# Reshaping a nanobody against a PIN domain-containing protein

A phenylalanine, the first of an adjacent pair near the end of the target chain, offered a binder both a ring to lean on and a backbone to hydrogen-bond with. It belonged to a PIN domain-containing protein from Algoriphagus, and the binder was a nanobody. All structures here were modelled, and every effect on binding was a computational judgement of the predicted interface, never a measurement.

Target sequence: MVKIFLDTNVVIDLLGKRQPFFEDAKKFLILAQNGLARLFIAECSLGNLFYLAFEVYKIPQLEFSMHEFISICEIASSGKKVISQSLNSEFKDKEDGLQYYTALDNKMDFLITRDKKDFKYGYGKMPVLSPVEFFA

Starting nanobody: QVQLQESGGGLVQAGGSLRLSCAASGSTSSISVGGWYRQAPGKQREFVAISASLATKYAGSVKGRFTISRDNAKNTVYLQMNSLEPEDTAVYYCNVFMEDRIYWGQGTQVTVSA

Co-folded model of the target and the binder:
């Protein structure tokens, strides 16, 4: 089954139903609910996800939305290898590097982000697409 | 209501080729994602190929031999199957993402004889 990795900002779009980005992001949920894809987020991103969702964006009824999300989405784990790969990489944002190498180490078929340029150093190893591009 | 018509299956000798087609009707929307799955007798349905707008992915067992493509003017997804092997014998199912929904074909039989 196709394995699709969602970066943190795409997950925030889903949890907060942030327009216009939500319209294409929600289609990943449709794919997963119909058994056509498995959705993933990095375990190492969960702290940042919780901080952004609860404290920065203060998403209404987030506990409910988060429970719904994790019932559909899986967590991709990483270890010391991914930390070293990110630190030794050309990624300017090493947290983006952590996400990228987590996705790569877990053999994701696609990485989904609205900010493709942030992942340009990984191009060629794994397709990096925006939600709009994936569904175009 | 969207309907899928699959065609292009049949009997072929090992080493031969077939092209499967999956045409969507009943909508003015374009196919966003097209895919092919297959199910051999006594086995679970397995992934074959997926076509998103900018990228494709193939199952390892078919990579280099099969090619998925789309013709949006005809709302049709294709699977070109080359260098066919007896192990490729299965019912092939297309699926498409259109109108924020998933639609499945009824399946087309592909039989590869030694």
């Amino acid at each position: 089954m196709v394995k699709i990795f969602l970066d943190t900002n795409v997950v925030i779009d889903l949890l907060g139903k942030r327009q216009p980005f939500f319209e294409d992001a929600k289609k990943f949920l449709i794919l997963a609910q119909n058994g056509l894809a498995r959705l993933f987020i990095a375990e190492c991103s969960l702290g940042n996800l919780f901080y952004l969702a609860f404290e920065v964006y203060k998403i209404p009824q987030l506990e409910f939305s988060m429970h719904e999300f994790i019932s559909i989405c899986e967590i991709a784990s990483s270890g010391k290898k991914v930390i070293s790969q990110s630190l030794n990489s050309e990624f300017k944002d090493k947290e983006d590097g952590l996400q990228y190498y987590t996705a790569l180490d877990n053999k994701m078929d696609f990485l989904i982000t609205r900010d493709k340029k942030d992942f340009k150093y990984g191009y060629g190893k794994m397709p990096v697409l925006s939600p709009v591009e994936f569904f175009a | 209501q969207v309907q899928l018509q699959e065609s292009g299956g049949g009997l072929v000798q090992a080493g031969g080729s077939l092209r499967l087609s999956c045409a969507a009707s009943g909508s003015t929307s374009s196919i966003s994602v097209g895919g092919w799955y297959r199910q051999a007798p006594g086995k679970q349905r397995e992934f074959v190929a997926i076509s998103a707008s900018l990228a494709t992915k193939y199952a390892g067992s078919v990579k280099g031999r099969f090619t998925i493509s789309r013709d949006n003017a005809k709302n049709t997804v294709y699977l070109q199957m080359n260098s066919l092997e007896p192990e490729d014998t299965a019912v092939y199912y297309c699926n498409v993402f259109m109108e924020d929904r998933i639609y499945w074909g009824q399946g087309t039989q592909v039989t590869v004889s030694a």

Numbering runs sequentially along each chain, without an antibody scheme. At the start, the binder's CDR1 and CDR2 gathered around that phenylalanine, F134, and its neighbour F135. CDR3 lay against a target helix bearing K26, K27, I30 and L31, while framework residues covered the target's V2 and L36. Each trial mutated the incumbent, the best design so far, and was compared with it.

## Trial 1: D100→G/I102→L

The CDR3 mutations D100→G/I102→L brought a predicted loss. The binder's D100 had formed salt bridges with the target's K26 and K27, whereas glycine only grazed I30. Leucine at 102 kept the target's N34 and L36 but gave up L31. Removing the charge was a plausible cause, although the two effects could not be separated.

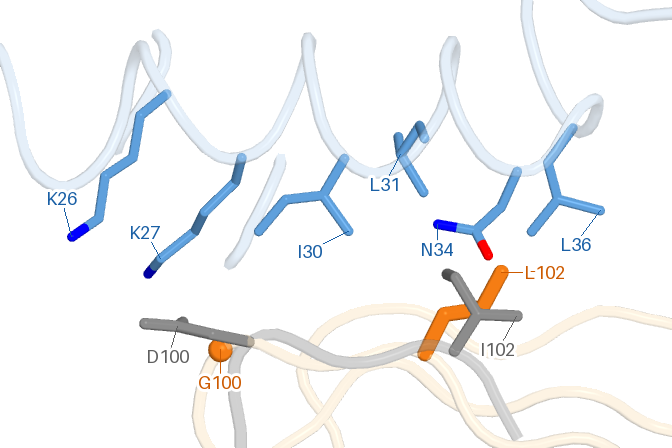
D100→G/I102→L is shown near the target's K26, K27, L31 and L36, with old side chains gray, new ones orange and target residues blue. Dashes in these pictures mark polar contacts in a single prediction; the discussion ignores those that don't recur across predictions.

## Trial 2: A52→S

A52→S, in CDR2, left predicted binding about the same. Serine rested against the target's F134 as alanine had, and its hydroxyl apparently added nothing useful. The starting design remained the incumbent.

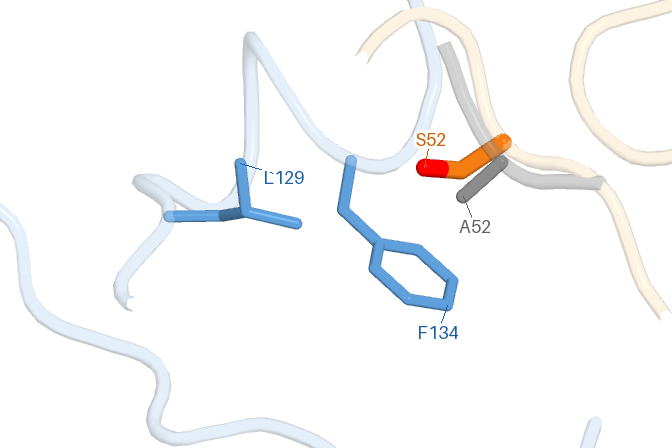
A52→S is shown beside the target's L129 and F134.

## Trial 3: V33→L/S53→I

A predicted loss followed V33→L/S53→I. In CDR1, leucine kept the target's F134 and exchanged F135 for L31. In CDR2, isoleucine still touched the target's A136 but lacked serine's backbone hydrogen bond to F134. A branched side chain may have fitted poorly so near the target's main chain, but neither mutation was tested alone.

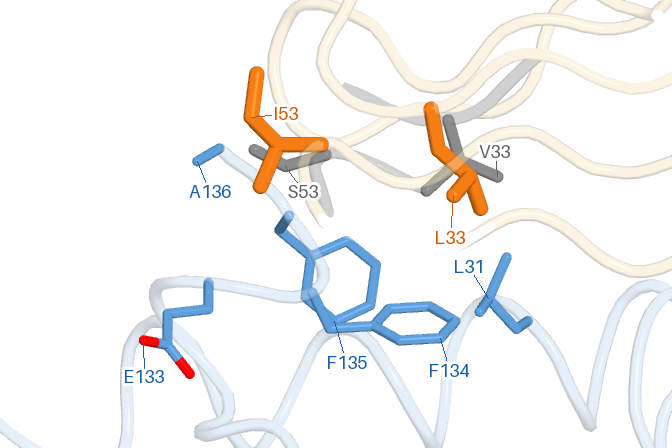
V33→L/S53→I appears with the target's L31, F134, F135 and A136.

## Trial 4: S53→W/L54→Y

S53→W/L54→Y produced a predicted loss. The original CDR2 residues had followed the target's tail, S53 bonding to F134 and L54 lying on L129 and E133. The variant could not be placed reliably, so crowding by the two aromatic rings was only a conjecture.

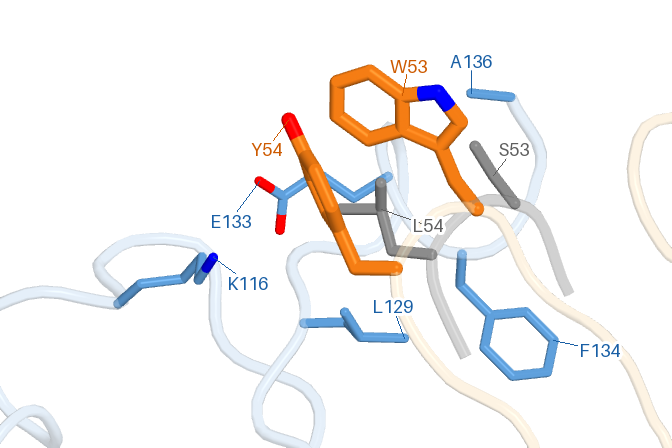
S53→W/L54→Y is drawn with the target's L129, E133, F134 and A136.

## Trial 5: S32→W/S53→F

With S32→W/S53→F, the predicted loss was large. The binder's S32, in CDR1, had hydrogen-bonded to the backbone of the target's F135, and S53 to that of F134. No dependable binding geometry emerged afterwards. Such close approaches probably left little room for a pair of large rings.

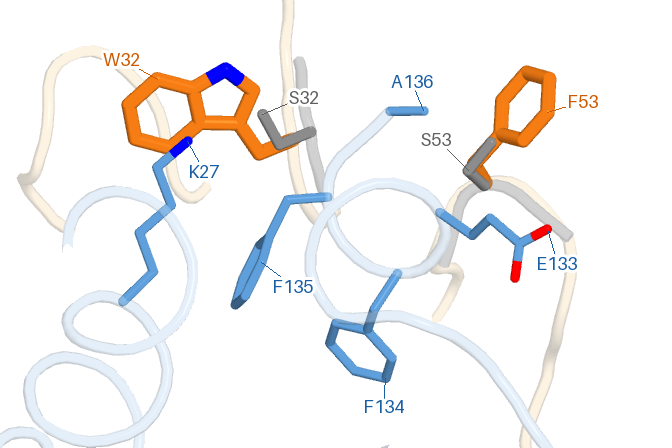
This view shows S32→W/S53→F with the target's K27, F134 and F135.

## Trial 6: I50→G/S53→D

The CDR2 pair I50→G/S53→D gave a large predicted loss. Glycine removed the side chain that had covered the target's V2, and aspartate introduced a negative charge near the target's E133. Either could have hurt, but the new pose was too uncertain to tell.

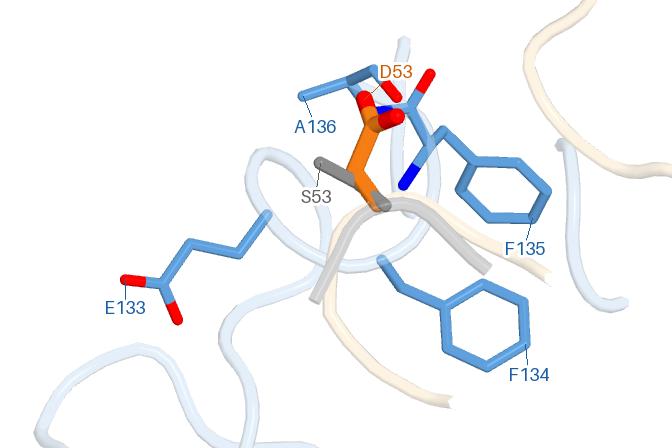
S53→D is shown near the target's E133, F134 and A136, with the variant laid onto the earlier design's pose.

## Trial 7: F97→I

On its own, F97→I in CDR3 caused a predicted loss. Phenylalanine had spanned the target's K27, I30, L31 and F135, linking two parts of the site. With isoleucine, the model found no convincing placement. Hydrophobic character alone seemed insufficient here, which suggested that shape or reach mattered.

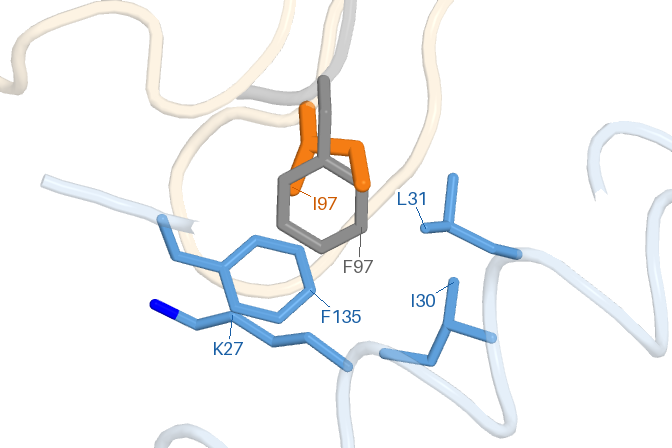
F97→I appears among the target's K27, I30, L31 and F135.

## Trial 8: F97→E

F97→E led to a large predicted loss. Glutamate might in principle have paired with the target's K27, but the ring's other partners, I30, L31 and F135, were all nonpolar. Burying a charge among them was a likely penalty, though no trustworthy pose was available to show it.

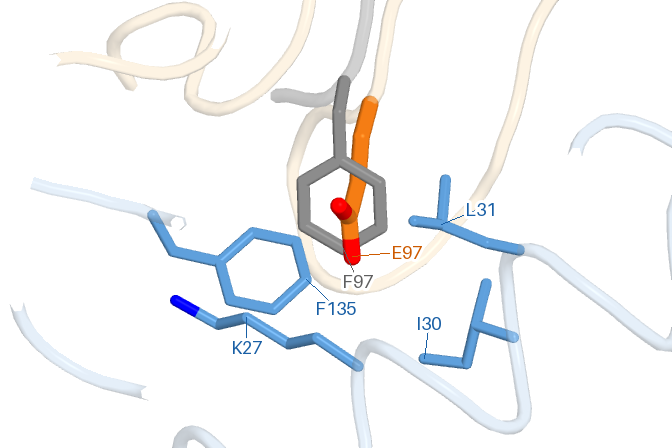
F97→E is drawn against the target's K27, I30, L31 and F135.

## Trial 9: S53→A

S53→A made no appreciable predicted difference and was not kept. Alanine touched the target's E133, replacing serine's contact with A136 and its backbone hydrogen bond to F134. A small residue could apparently forgo that bond at little cost.

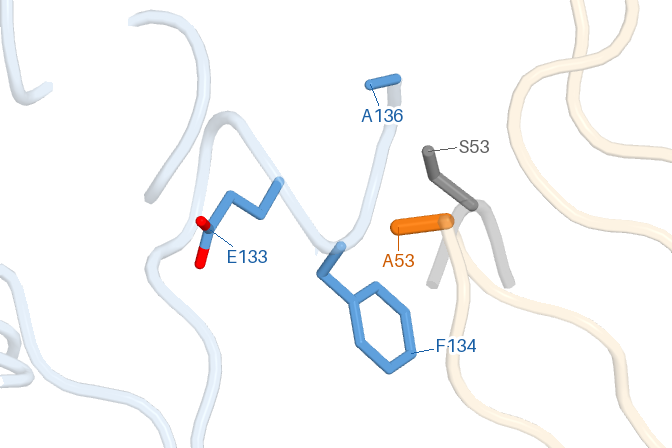
S53→A is shown beside the target's E133, F134 and A136.

## Trial 10: L54→F

Predicted binding held roughly level with L54→F. The ring lay on the target's L129 and E133, just as leucine had, so the extra bulk found no new partner. The incumbent was still the starting design.

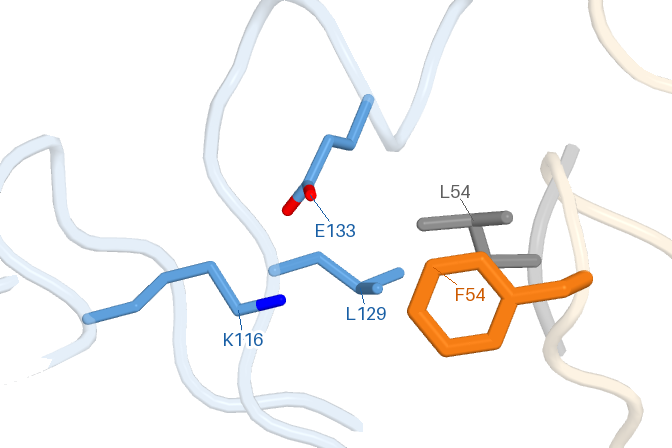
L54→F appears with the target's K116, L129 and E133.

## Trial 11: S32→E

S32→E delivered a predicted gain and was carried forward. Glutamate gave up serine's hydrogen bond to the target's F135 but still touched that residue, and it reached K27 to form a salt bridge.

There were costs. E32 sat near the target's like-charged D24, the binder's D100 lost its own bridge to K27, and the binder's V33 and K57 slipped off F134 and F110, respectively. The new pairing from CDR1 presumably outweighed them.

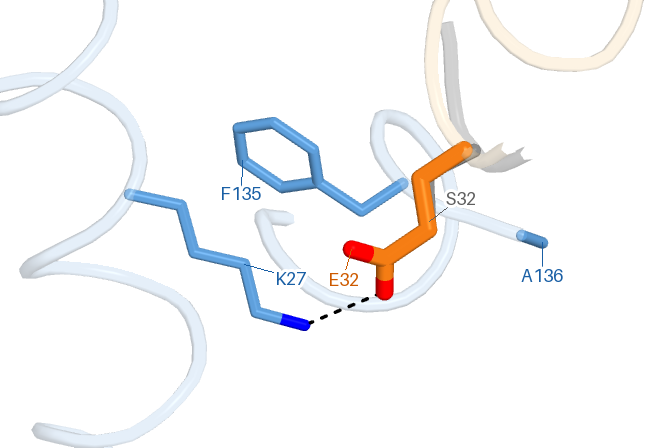
S32→E is shown with the target's K27, F135 and A136.

## Trial 12: F97→I

Repeated on the incumbent carrying E32, F97→I gave a large predicted loss. The ring's contacts with the target's K27, I30, L31 and F135 again gave way to an unreliable pose. The nearby glutamate evidently did not make isoleucine acceptable.

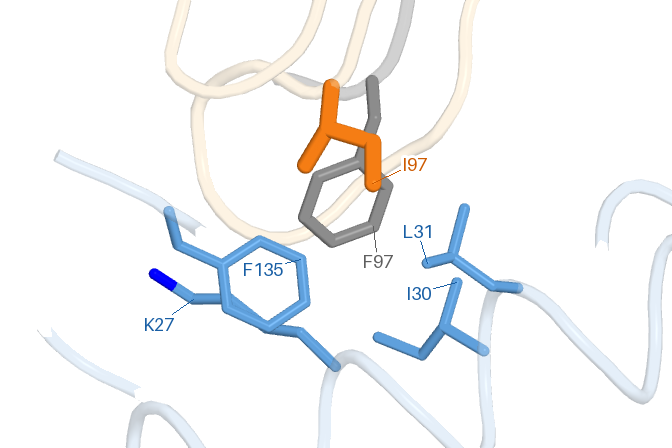
This close-up shows F97→I with the target's K27, I30, L31 and F135.

## Trial 13: V33→F/F97→W

A large predicted loss came with V33→F/F97→W. The binder's residue 33 moved from the target's F135 to L31, while tryptophan held K27, I30 and L31 but also left F135. Elsewhere, the binder's E32 lost F135 too, and S53 lost a hydrogen bond to the backbone of the target's E133. Enlarging both side chains together may have propped the binder away from the target's tail.

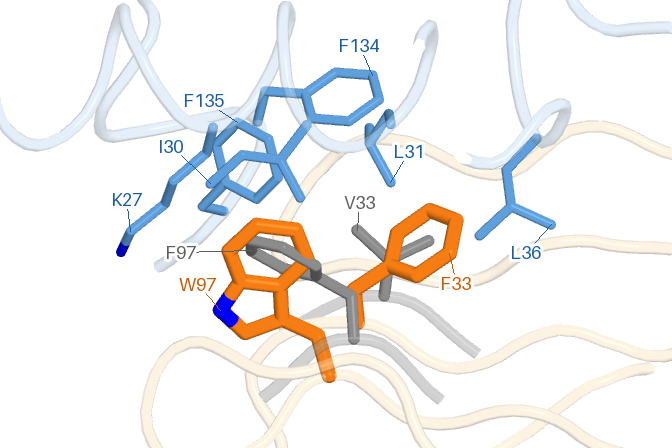
V33→F/F97→W is drawn with the target's K27, I30, L31, F134 and F135.

## Trial 14: I50→V/F97→V

I50→V/F97→V resulted in a large predicted loss. Both mutations shortened hydrophobic side chains, one that had met the target's V2 and one that had stretched between its K27 helix and F135. The new contacts could not be established. The isoleucine trials made position 97 the likelier culprit, without clearing position 50.

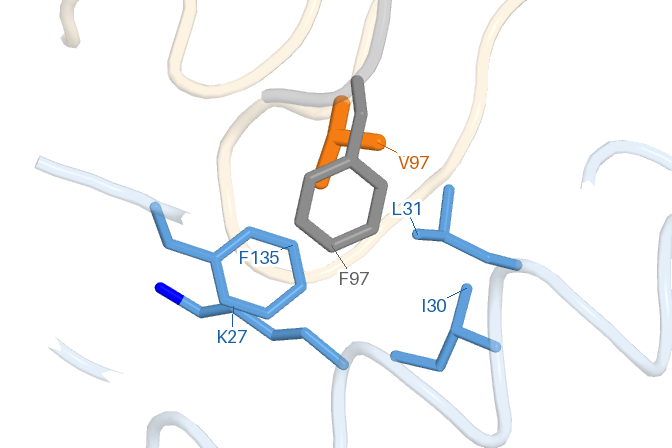
F97→V appears beside the target's K27, I30, L31 and F135.

## Trial 15: E32→K

Reversing a charge with E32→K brought a predicted loss. Lysine still touched the target's F135, but the salt bridge to K27 vanished, as did the bridge between the binder's D100 and the target's K26. Despite the acidic D24 nearby, this lysine-bearing stretch of the target seemed to prefer a negative partner.

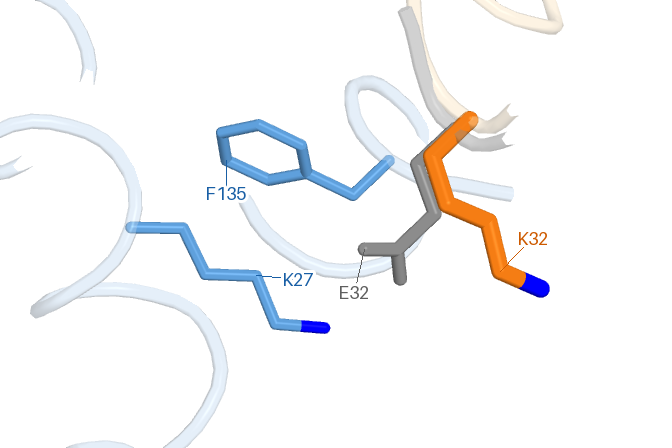
E32→K is shown near the target's K27 and F135.

## Trial 16: S53→G

S53→G yielded a large predicted gain and joined E32 in the incumbent. Glycine kept the backbone hydrogen bond to the target's F134, while shedding serine's packing against that residue and its bond to E133. Around it, the binder's V33 gained contact with the target's F134, I50 with F110, and A55 with P127, although K57 lost a salt bridge to D109.

Glycine has no side chain and can adopt backbone angles that strain other residues. It plausibly let CDR2 settle more snugly, a benefit that even alanine had not offered.

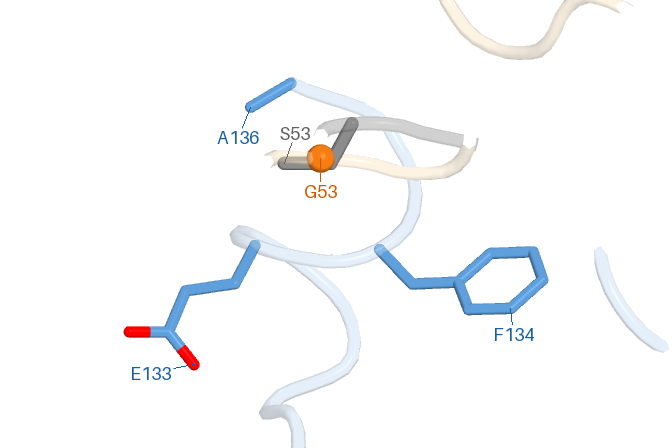
S53→G is drawn beside the target's E133, F134 and A136.

## Trial 17: V33→T/G53→S

V33→T/G53→S incurred a large predicted loss. Threonine retained valine's contacts with the target's F134 and F135, though it brought a polar group to those rings. Serine bonded to the backbone of the target's E133 instead of F134 and touched A136, while the binder's K57 regained its bridge to D109 and left P127. Given the previous trial, losing glycine probably explained much of the result, but threonine may have contributed.

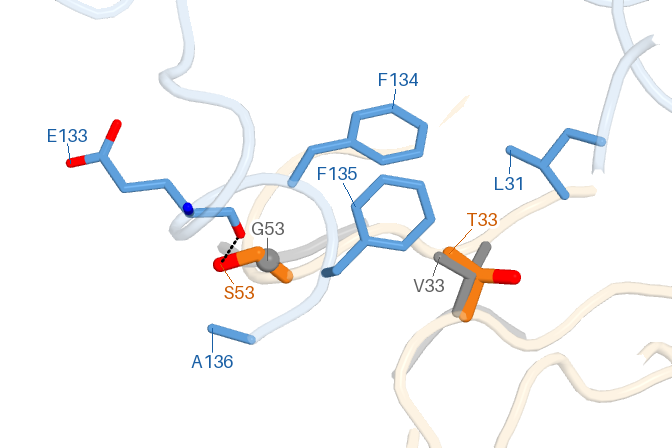
V33→T/G53→S appears with the target's E133, F134, F135 and A136.

## Trial 18: V33→L/F97→L

V33→L/F97→L produced a predicted gain and became the incumbent. The binder's residue 33 left the target's F134 and F135 for L31, while residue 97 kept K27 and F135 and released I30 and L31. The binder's L54 gained packing against L129 and a backbone hydrogen bond with E133. Its E32 shifted its packing from F135 to K27, and the contacts of I50 with F110 and A55 with P127 disappeared.

Growth at 33 may have complemented shrinkage at 97. Leucine also branches farther from the backbone than isoleucine or valine, as phenylalanine does, which could explain its better fit. Neither mutation was isolated, so the gain belonged to the pair.

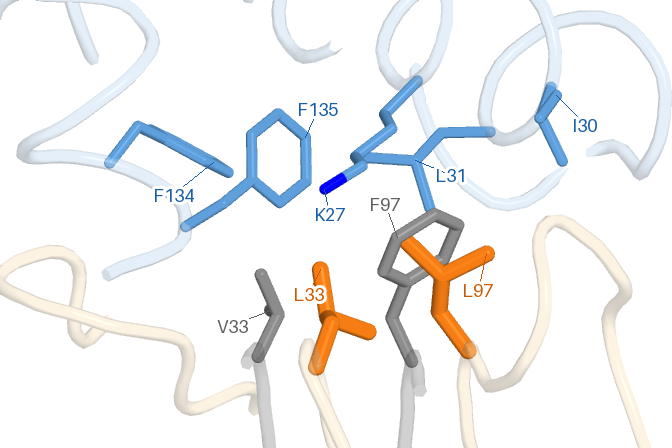
V33→L/F97→L is shown among the target's K27, I30, L31, F134 and F135.

## The resulting design: S32→E/V33→L/S53→G/F97→L

The best design overall carried S32→E/V33→L/S53→G/F97→L. It showed a large predicted gain over the start, and its interface was modelled with confidence.

Final nanobody: QVQLQESGGGLVQAGGSLRLSCAASGSTSSIELGGWYRQAPGKQREFVAISAGLATKYAGSVKGRFTISRDNAKNTVYLQMNSLEPEDTAVYYCNVLMEDRIYWGQGTQVTVSA

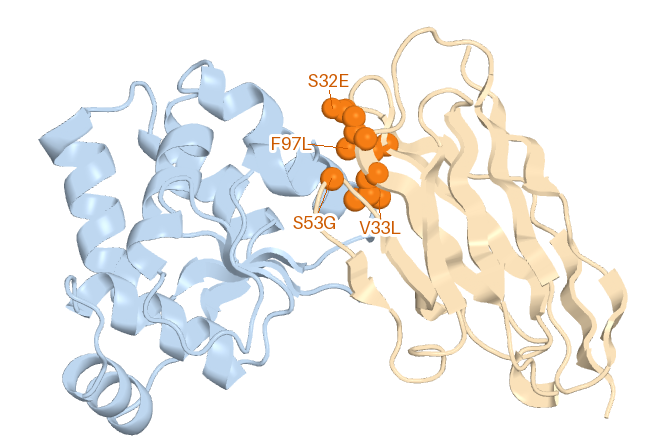
The whole final complex is shown with the target pale blue, the binder pale orange and the side chains that differ from the start as orange spheres.

## What this target wanted from a binder

In CDR2, the predictions favored a close backbone approach to the target's E133 and F134, with glycine at binder position 53. Alanine or serine served at 52, and leucine or phenylalanine at 54. Opposite the target's lysines they favored acidic side chains, with the binder's E32 pairing with K27 and D100 with K26.

Binder positions 33 and 97 did best as a matched hydrophobic pair, with leucines covering the target's L31 and F135. Around them, the binder's F47 and I50 covered V2, and Y37, N95, I102 and W104 surrounded L36, although none of these was tested alone.

The predictions argued against lysine at 32 and against glutamate or isoleucine at 97. On the less direct evidence of paired mutations, they also discouraged valine at 97, enlarging both 33 and 97 with rings, stripping the side chain from 50 or 100, and placing anything bulky or acidic at 53.